# Reading a minibinder interface on a DUF721 protein

The target is a DUF721 domain-containing protein from Bacteroidota, and the sequence here may be just one domain of it. Its site is a largely helical stretch that mixes hydrophobic, polar and charged side chains.

Target sequence: MASRGNEQHMKEAIENLLQSYSLKGKVNEKRLVAAWQDLMGKKIAKHTRKIYISHNKLFLTIDSAPLKQELSFARDKIVELVNERLGEEVVEEVVIQ

Starting binder: HEEEEEEKILKALFSELKKELISLKEELEEVEEEEEDEEFEELDKALENQIKLVEEEMKKEEQ

Co-folded model of the target and the binder:
């Protein structure tokens, strides 16, 4: 068994994989932000102060209390729309702040 | 030989990582394009650098 050579390459592969996943997450976040108004409409986009994805959760900061309540009832639909737009299962849960 | 199988697996992994990184770079360029954005430029450069690192690892596997 090529102990040191293979072990070093496996370590490097894991590090590159982790870095690549981090970059993928950032790219998906940029794609979602760019698509947000088209996806949710002007009213929701106007009241969305912050959007980010962390640990498969989509965090939305909404500056309208009535809109927060409306969106809270639509969490499952938001997940569906976002993942459909991104083309993969990126978001599992929506957190409305 | 186990060493040969491990080398084959590593080569396939780095090849797939390179393909994915190139795809991500293309996706980023399509959604951020005309506006000056330091985060966009930093992310684009980070993807380019990551692709270079993976290519260097692939060369080690071929040698």
């Amino acid at each position: 068994m090529a102990s040191r050579g293979n072990e070093q390459h496996m370590k490097e592969a894991i590090e590159n994989l982790l870095q690549s996943y981090s970059l993928k997450g950032k790219v998906n976040e940029k794609r979602l932000v760019a698509a947000w108004q088209d996806l949710m409409g002007k009213k929701i986009a106007k009241h969305t102060r912050k959007i980010y994805i962390s640990h498969n959760k989509l965090f939305l900061t909404i500056d309208s209390a009535p809109l927060k309540q409306e969106l809270s009832f639509a969490r499952d639909k938001i997940v569906e729309l976002v993942n459909e737009r991104l083309g993969e299962e990126v978001v599992e849960e929506v957190v409305i702040q | 030989h186990e060493e040969e199988e491990e080398e084959k697996i590593l080569k396939a992994l780095f090849s797939e990582l390179k393909k994915e990184l190139i795809s991500l770079k293309e996706e980023l360029e399509e959604v951020e394009e005309e506006e000056e954005d330091e985060e966009f430029e930093e992310l684009d450069k980070a993807l380019e650098n990551q692709i270079k690192l993976v290519e260097e690892e692939m060369k080690k596997e071929e040698q």

The binder has 63 residues and meets the target with two helices joined by a loop. All structures and outcomes here are computed, and none has been confirmed by experiment. Each mutant is compared with the parent sequence, the best design so far, and its replacements are kept only if it does better.

## The loop and its flanking helices

If we swap in E3R and D37E, does the binder hold the target any differently?

Result: Yes, its predicted hold is far weaker. In the parent, Glu3 only grazes target Asn6, while Asp37 in the loop forms a salt bridge with target Lys30. The mutant has no reliable bound structure, so we cannot tell whether the reversed charge or the longer acid is responsible.

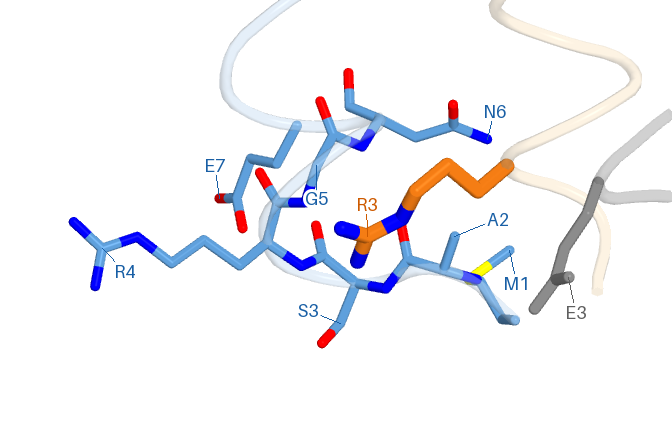
E3R laid onto the parent's pose near target Ser3 and Asn6, with the old side chain gray, the new one orange and target residues blue. Dashes in these pictures mark polar contacts in a single prediction; the description keeps to bonds found in a majority of the models.

Are L28F and L43I tolerated without loss of affinity?

Result: No, predicted affinity falls sharply. The parent's leucines, one from each helix, both touch target Val27, with Leu28 also reaching target Lys30 and Leu43 target Lys26. A ring and a beta-branched side chain may fit poorly here, though the mutant cannot be placed with confidence.

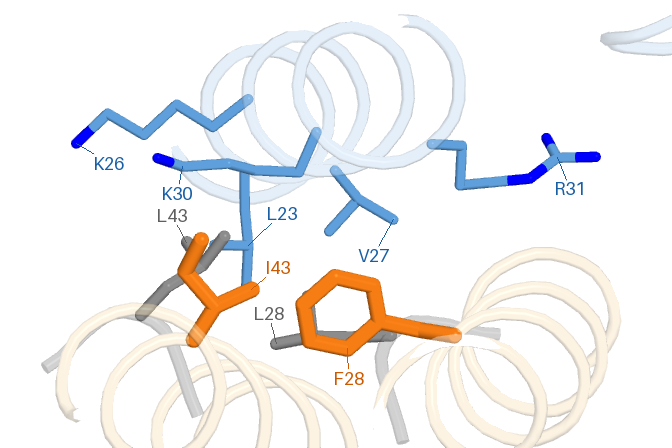
L28F and L43I beside target Lys26, Val27 and Lys30.

If the parent sequence acquires L43F and L47F, which way does binding move?

Result: Steeply downward, the prediction says. On the second helix, Leu43 rests against target Lys26 and Val27, and Leu47 against target Leu23. No convincing complex emerges with the phenylalanines. They are still hydrophobic, so shape may be the problem.

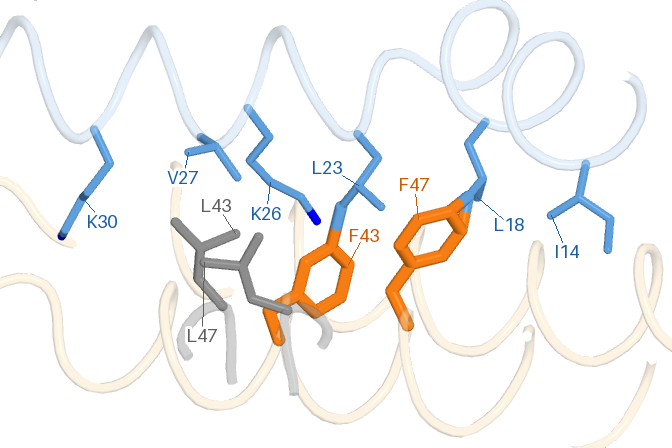
L43F and L47F near target Leu23, Lys26 and Val27.

Does the binder grip differently with L28V and E57L?

Result: Yes, the modelled grip is much poorer. Valine shortens a side chain that reaches target Val27 and Lys30, while leucine removes a negative charge close to target Glu12. Any relief from repulsion appears to be outweighed, but the mutant's position is too uncertain to show how.

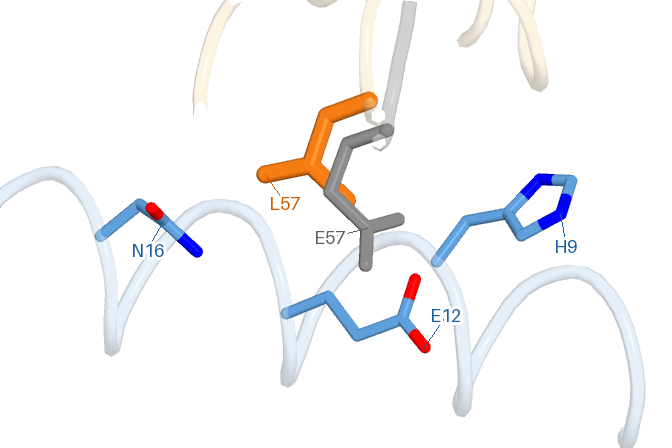
E57L near target His9, Glu12 and Asn16.

## The charged ends and the surface between

Can the binder take E27Q and E57N without losing affinity?

Result: Yes, and predicted affinity even improves. At binder position 27, a salt bridge to target Arg31 becomes a hydrogen bond, and the packing survives. Glu57 presses against the like-charged target Glu12, whereas neutral Asn57 only brushes target Glu12 and Asn16. Less repulsion is a plausible explanation, although neither replacement is tested alone. Both join the parent sequence.

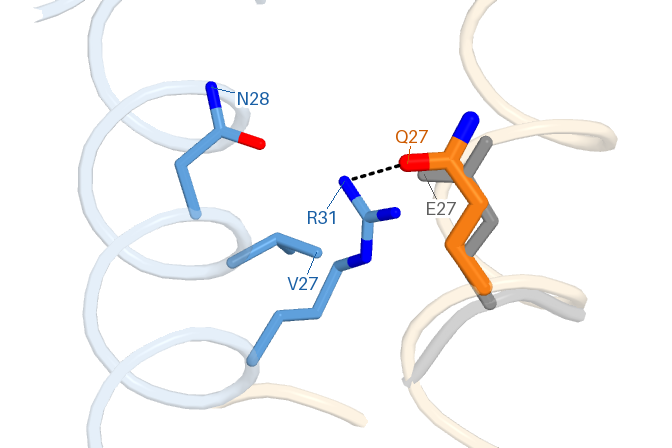
E27Q beside target Val27, Asn28 and Arg31.

Where does binding go if the parent picks up E7H and L47G?

Result: Far downward, as computed. Binder Glu7 has no lasting target contact, but Leu47 leans on target Leu23. Glycine removes that side chain and tends to destabilize helices, which could explain why no dependable binding arrangement appears.

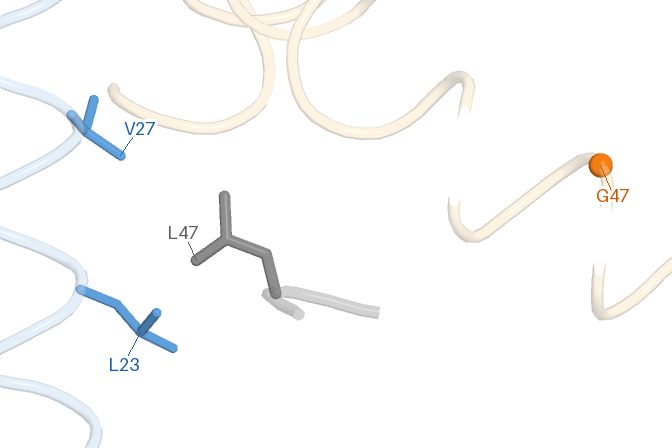
L47G laid onto the parent's pose near target Leu23 and Val27.

With L10W and F14V swapped in, does the hold change?

Result: Yes, it is predicted to loosen. Trp10 keeps the leucine's contacts with target His9 and Met10 and adds a hydrogen bond to the His9 backbone. Val14, however, hardly reaches target Ala13, where Phe14 sits in the parent. The lost packing may cost more than the new bond supplies.

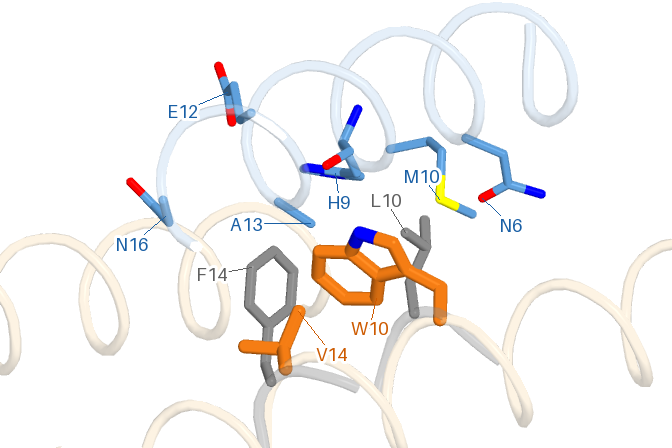
L10W and F14V beside target His9, Met10 and Ala13.

Are E39D and L53K tolerated?

Result: Yes, with predicted affinity about unchanged. Binder Glu39 forms a salt bridge with target Lys30, which the shorter Asp39 only skims. Position 53 grazes target Asn16 with either side chain. Elsewhere, binder Glu35 gains contact with target Ala34 and binder Val54 loses target Asn16, so gains and losses may offset each other. The parent stays as it is.

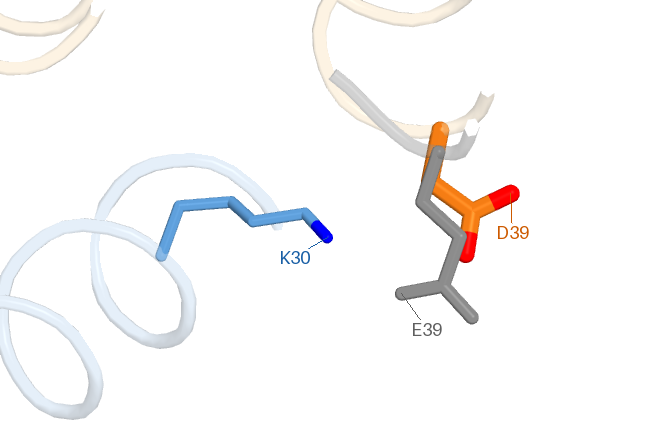
E39D beside target Lys30.

Suppose the parent acquires L24F and L47M: in which direction does binding move?

Result: Most likely a long way down, by the prediction. Leu24 lies against target Lys24 and Val27, and Leu47 against target Leu23. The mutant finds no clear placement, perhaps because a bulky ring and a flexible methionine match this central patch less well.

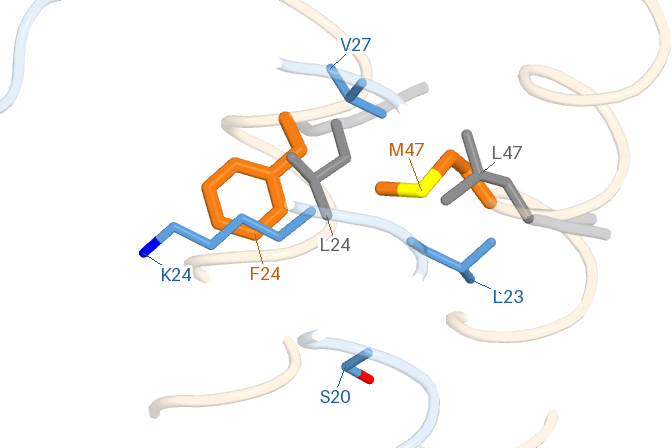
L24F and L47M around target Leu23, Lys24 and Val27.

Do E39R and K60R alter the binder's hold?

Result: Yes, the expected hold is far weaker. The parent's Glu39 pairs with target Lys30, and its Lys60 with target Glu12. K60R preserves charge, while E39R puts a positive group near a lysine. Repulsion is a reasonable suspect, but there is no trustworthy mutant complex to check.

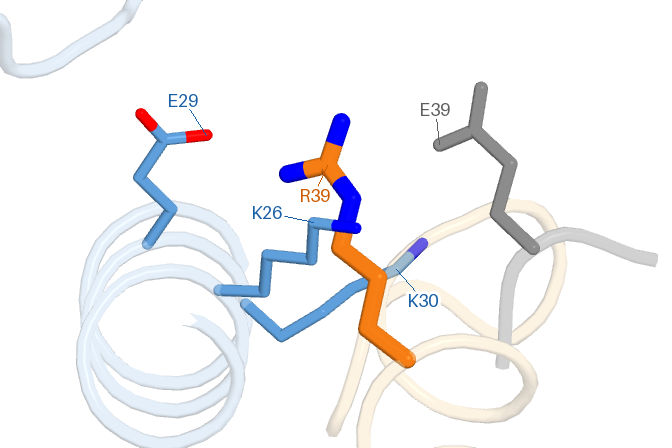
E39R laid onto the parent's pose near target Lys26, Glu29 and Lys30.

## Around target Ser20 and Leu23

Does affinity survive E3Q and L21I?

Result: No, the predicted loss is large. Binder Glu3 lightly touches target Ala2 and Asn6, and Leu21 sits against target Ser20. Both replacements look mild, yet the mutant has no well-defined place on the target. The contacts do not explain so large a drop.

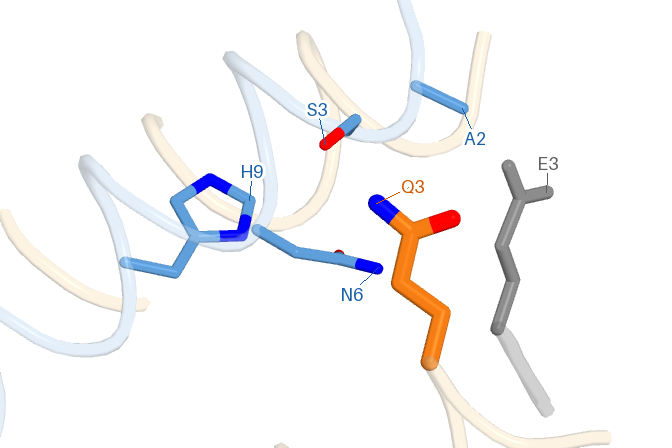
E3Q laid onto the parent's pose near target Ala2 and Asn6.

If the parent takes on L47I and Q50L, which way does binding shift?

Result: Upward, according to the prediction. Ile47 keeps the contact with target Leu23. Gln50 hydrogen-bonds to target Asn16 and touches target Gln19 and Leu23, whereas Leu50 nestles against all of these and Ser20, suggesting that this partly polar surface suits a hydrophobic partner.

Binder Leu24 now also reaches target Leu23, and binder Asn57 hydrogen-bonds to target Asn16, while binder Glu20 loses its salt bridge to target Lys24. Both replacements are carried forward, their separate contributions unknown.

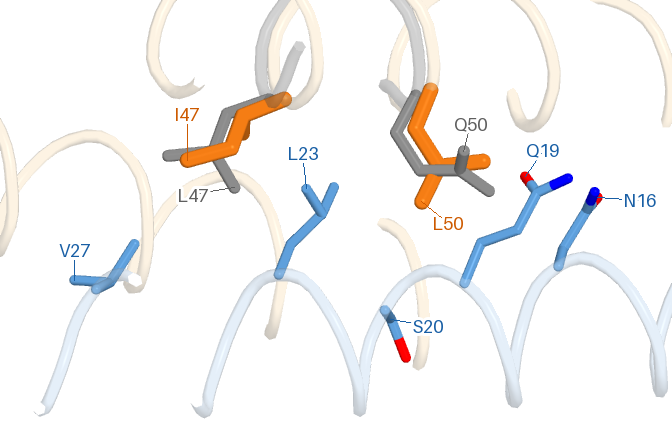
L47I and Q50L beside target Asn16, Gln19, Ser20 and Leu23.

If we swap in L13F and E20F, is the grip any different?

Result: Yes, the modelled grip is better. Binder Leu13 touches target Ala13, and Phe13 extends to target Leu17 too. Binder Glu20 has no stable partner in this parent, but Phe20 lies against target Ser20 and Lys24. Together the rings probably bury more surface along the first helix, and both enter the parent sequence.

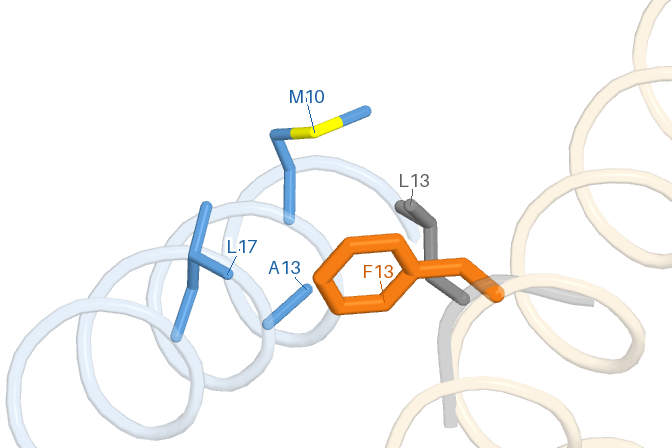
L13F near target Met10, Ala13 and Leu17.

Can I9E and L43M be accommodated at no cost in affinity?

Result: No, predicted affinity drops. Binder position 9 makes no steady contact before or after. Met43 still meets target Lys26 and Val27 but loses the leucine's contact with target Leu23, and binder Lys60 slips off target His9. Thinner packing may be the cause, though an indirect effect of I9E is possible.

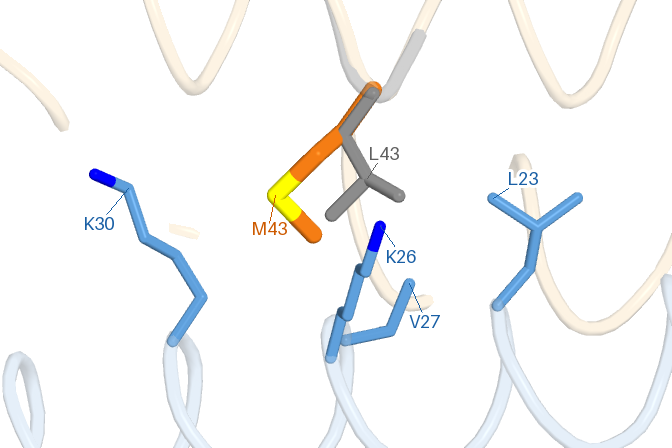
L43M beside target Leu23, Lys26 and Val27.

Where does binding head if the parent acquires L21R and Q27R?

Result: Sharply downward, in the prediction. Binder Leu21 rests on target Ser20, and Gln27 on target Arg31. The mutant settles into no credible complex, possibly because it brings positive charges toward a surface already carrying Lys24 and Arg31.

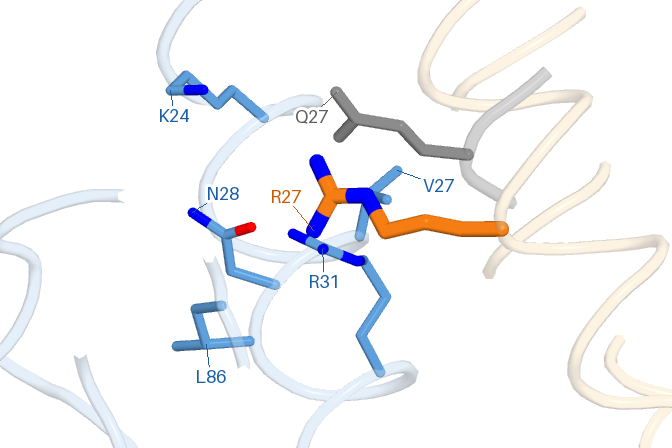
Q27R laid onto the parent's pose near target Lys24, Val27 and Arg31.

Does the binder hold on differently with L43V and N57R?

Result: Yes, its computed hold is much weaker. Leu43 spans target Leu23, Lys26 and Val27, while Asn57 touches target Glu12 and hydrogen-bonds to target Asn16. Valine may be too short, or arginine too bulky despite its complementary charge. The mutant's uncertain placement leaves both explanations open.

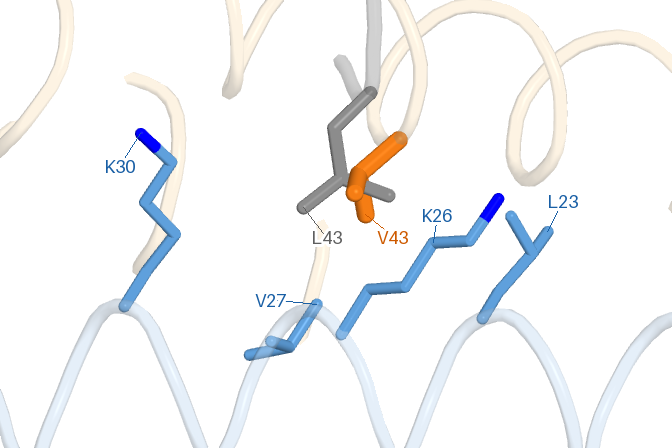
L43V laid onto the parent's pose near target Leu23, Lys26 and Val27.

## The interface as a whole

The best design carries L13F, E20F, E27Q, L47I, Q50L and E57N, and is predicted to bind far better than the start.

Final binder: HEEEEEEKILKAFFSELKKFLISLKEQLEEVEEEEEDEEFEELDKAIENLIKLVEENMKKEEQ

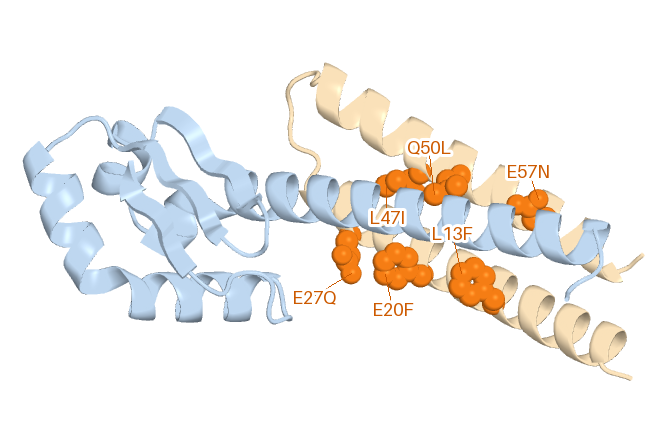
The final complex, with the target pale blue, the binder pale orange and side chains that differ from the start as orange spheres.

The predictions favor a broad hydrophobic face. On the binder's first helix, Leu10, Phe13, Phe14, Leu17, Phe20, Leu21, Leu24 and Leu28 follow the target from His9 to Val27. On the second, Leu43, Ile47 and Leu50 converge on target Leu23.

Around that face, they favor compatible polar groups: acids at binder positions 37 and 39 for target Lys30, Lys60 for target Glu12, Gln27 beside target Arg31, and a small neutral Asn57 that hydrogen-bonds to target Asn16.

Because replacements come in pairs, the warnings are tentative. The predictions argue against arginine facing the target's basic stretch, and against shrinking binder Phe14. Every mutant that replaces binder Leu21, Leu24, Leu28 or Leu43 fares worse, as do those with glycine, methionine or phenylalanine at position 47. The favored binder keeps those leucines and extends its hydrophobic contact around them, with aromatic rings at 13 and 20 and leucine at 50.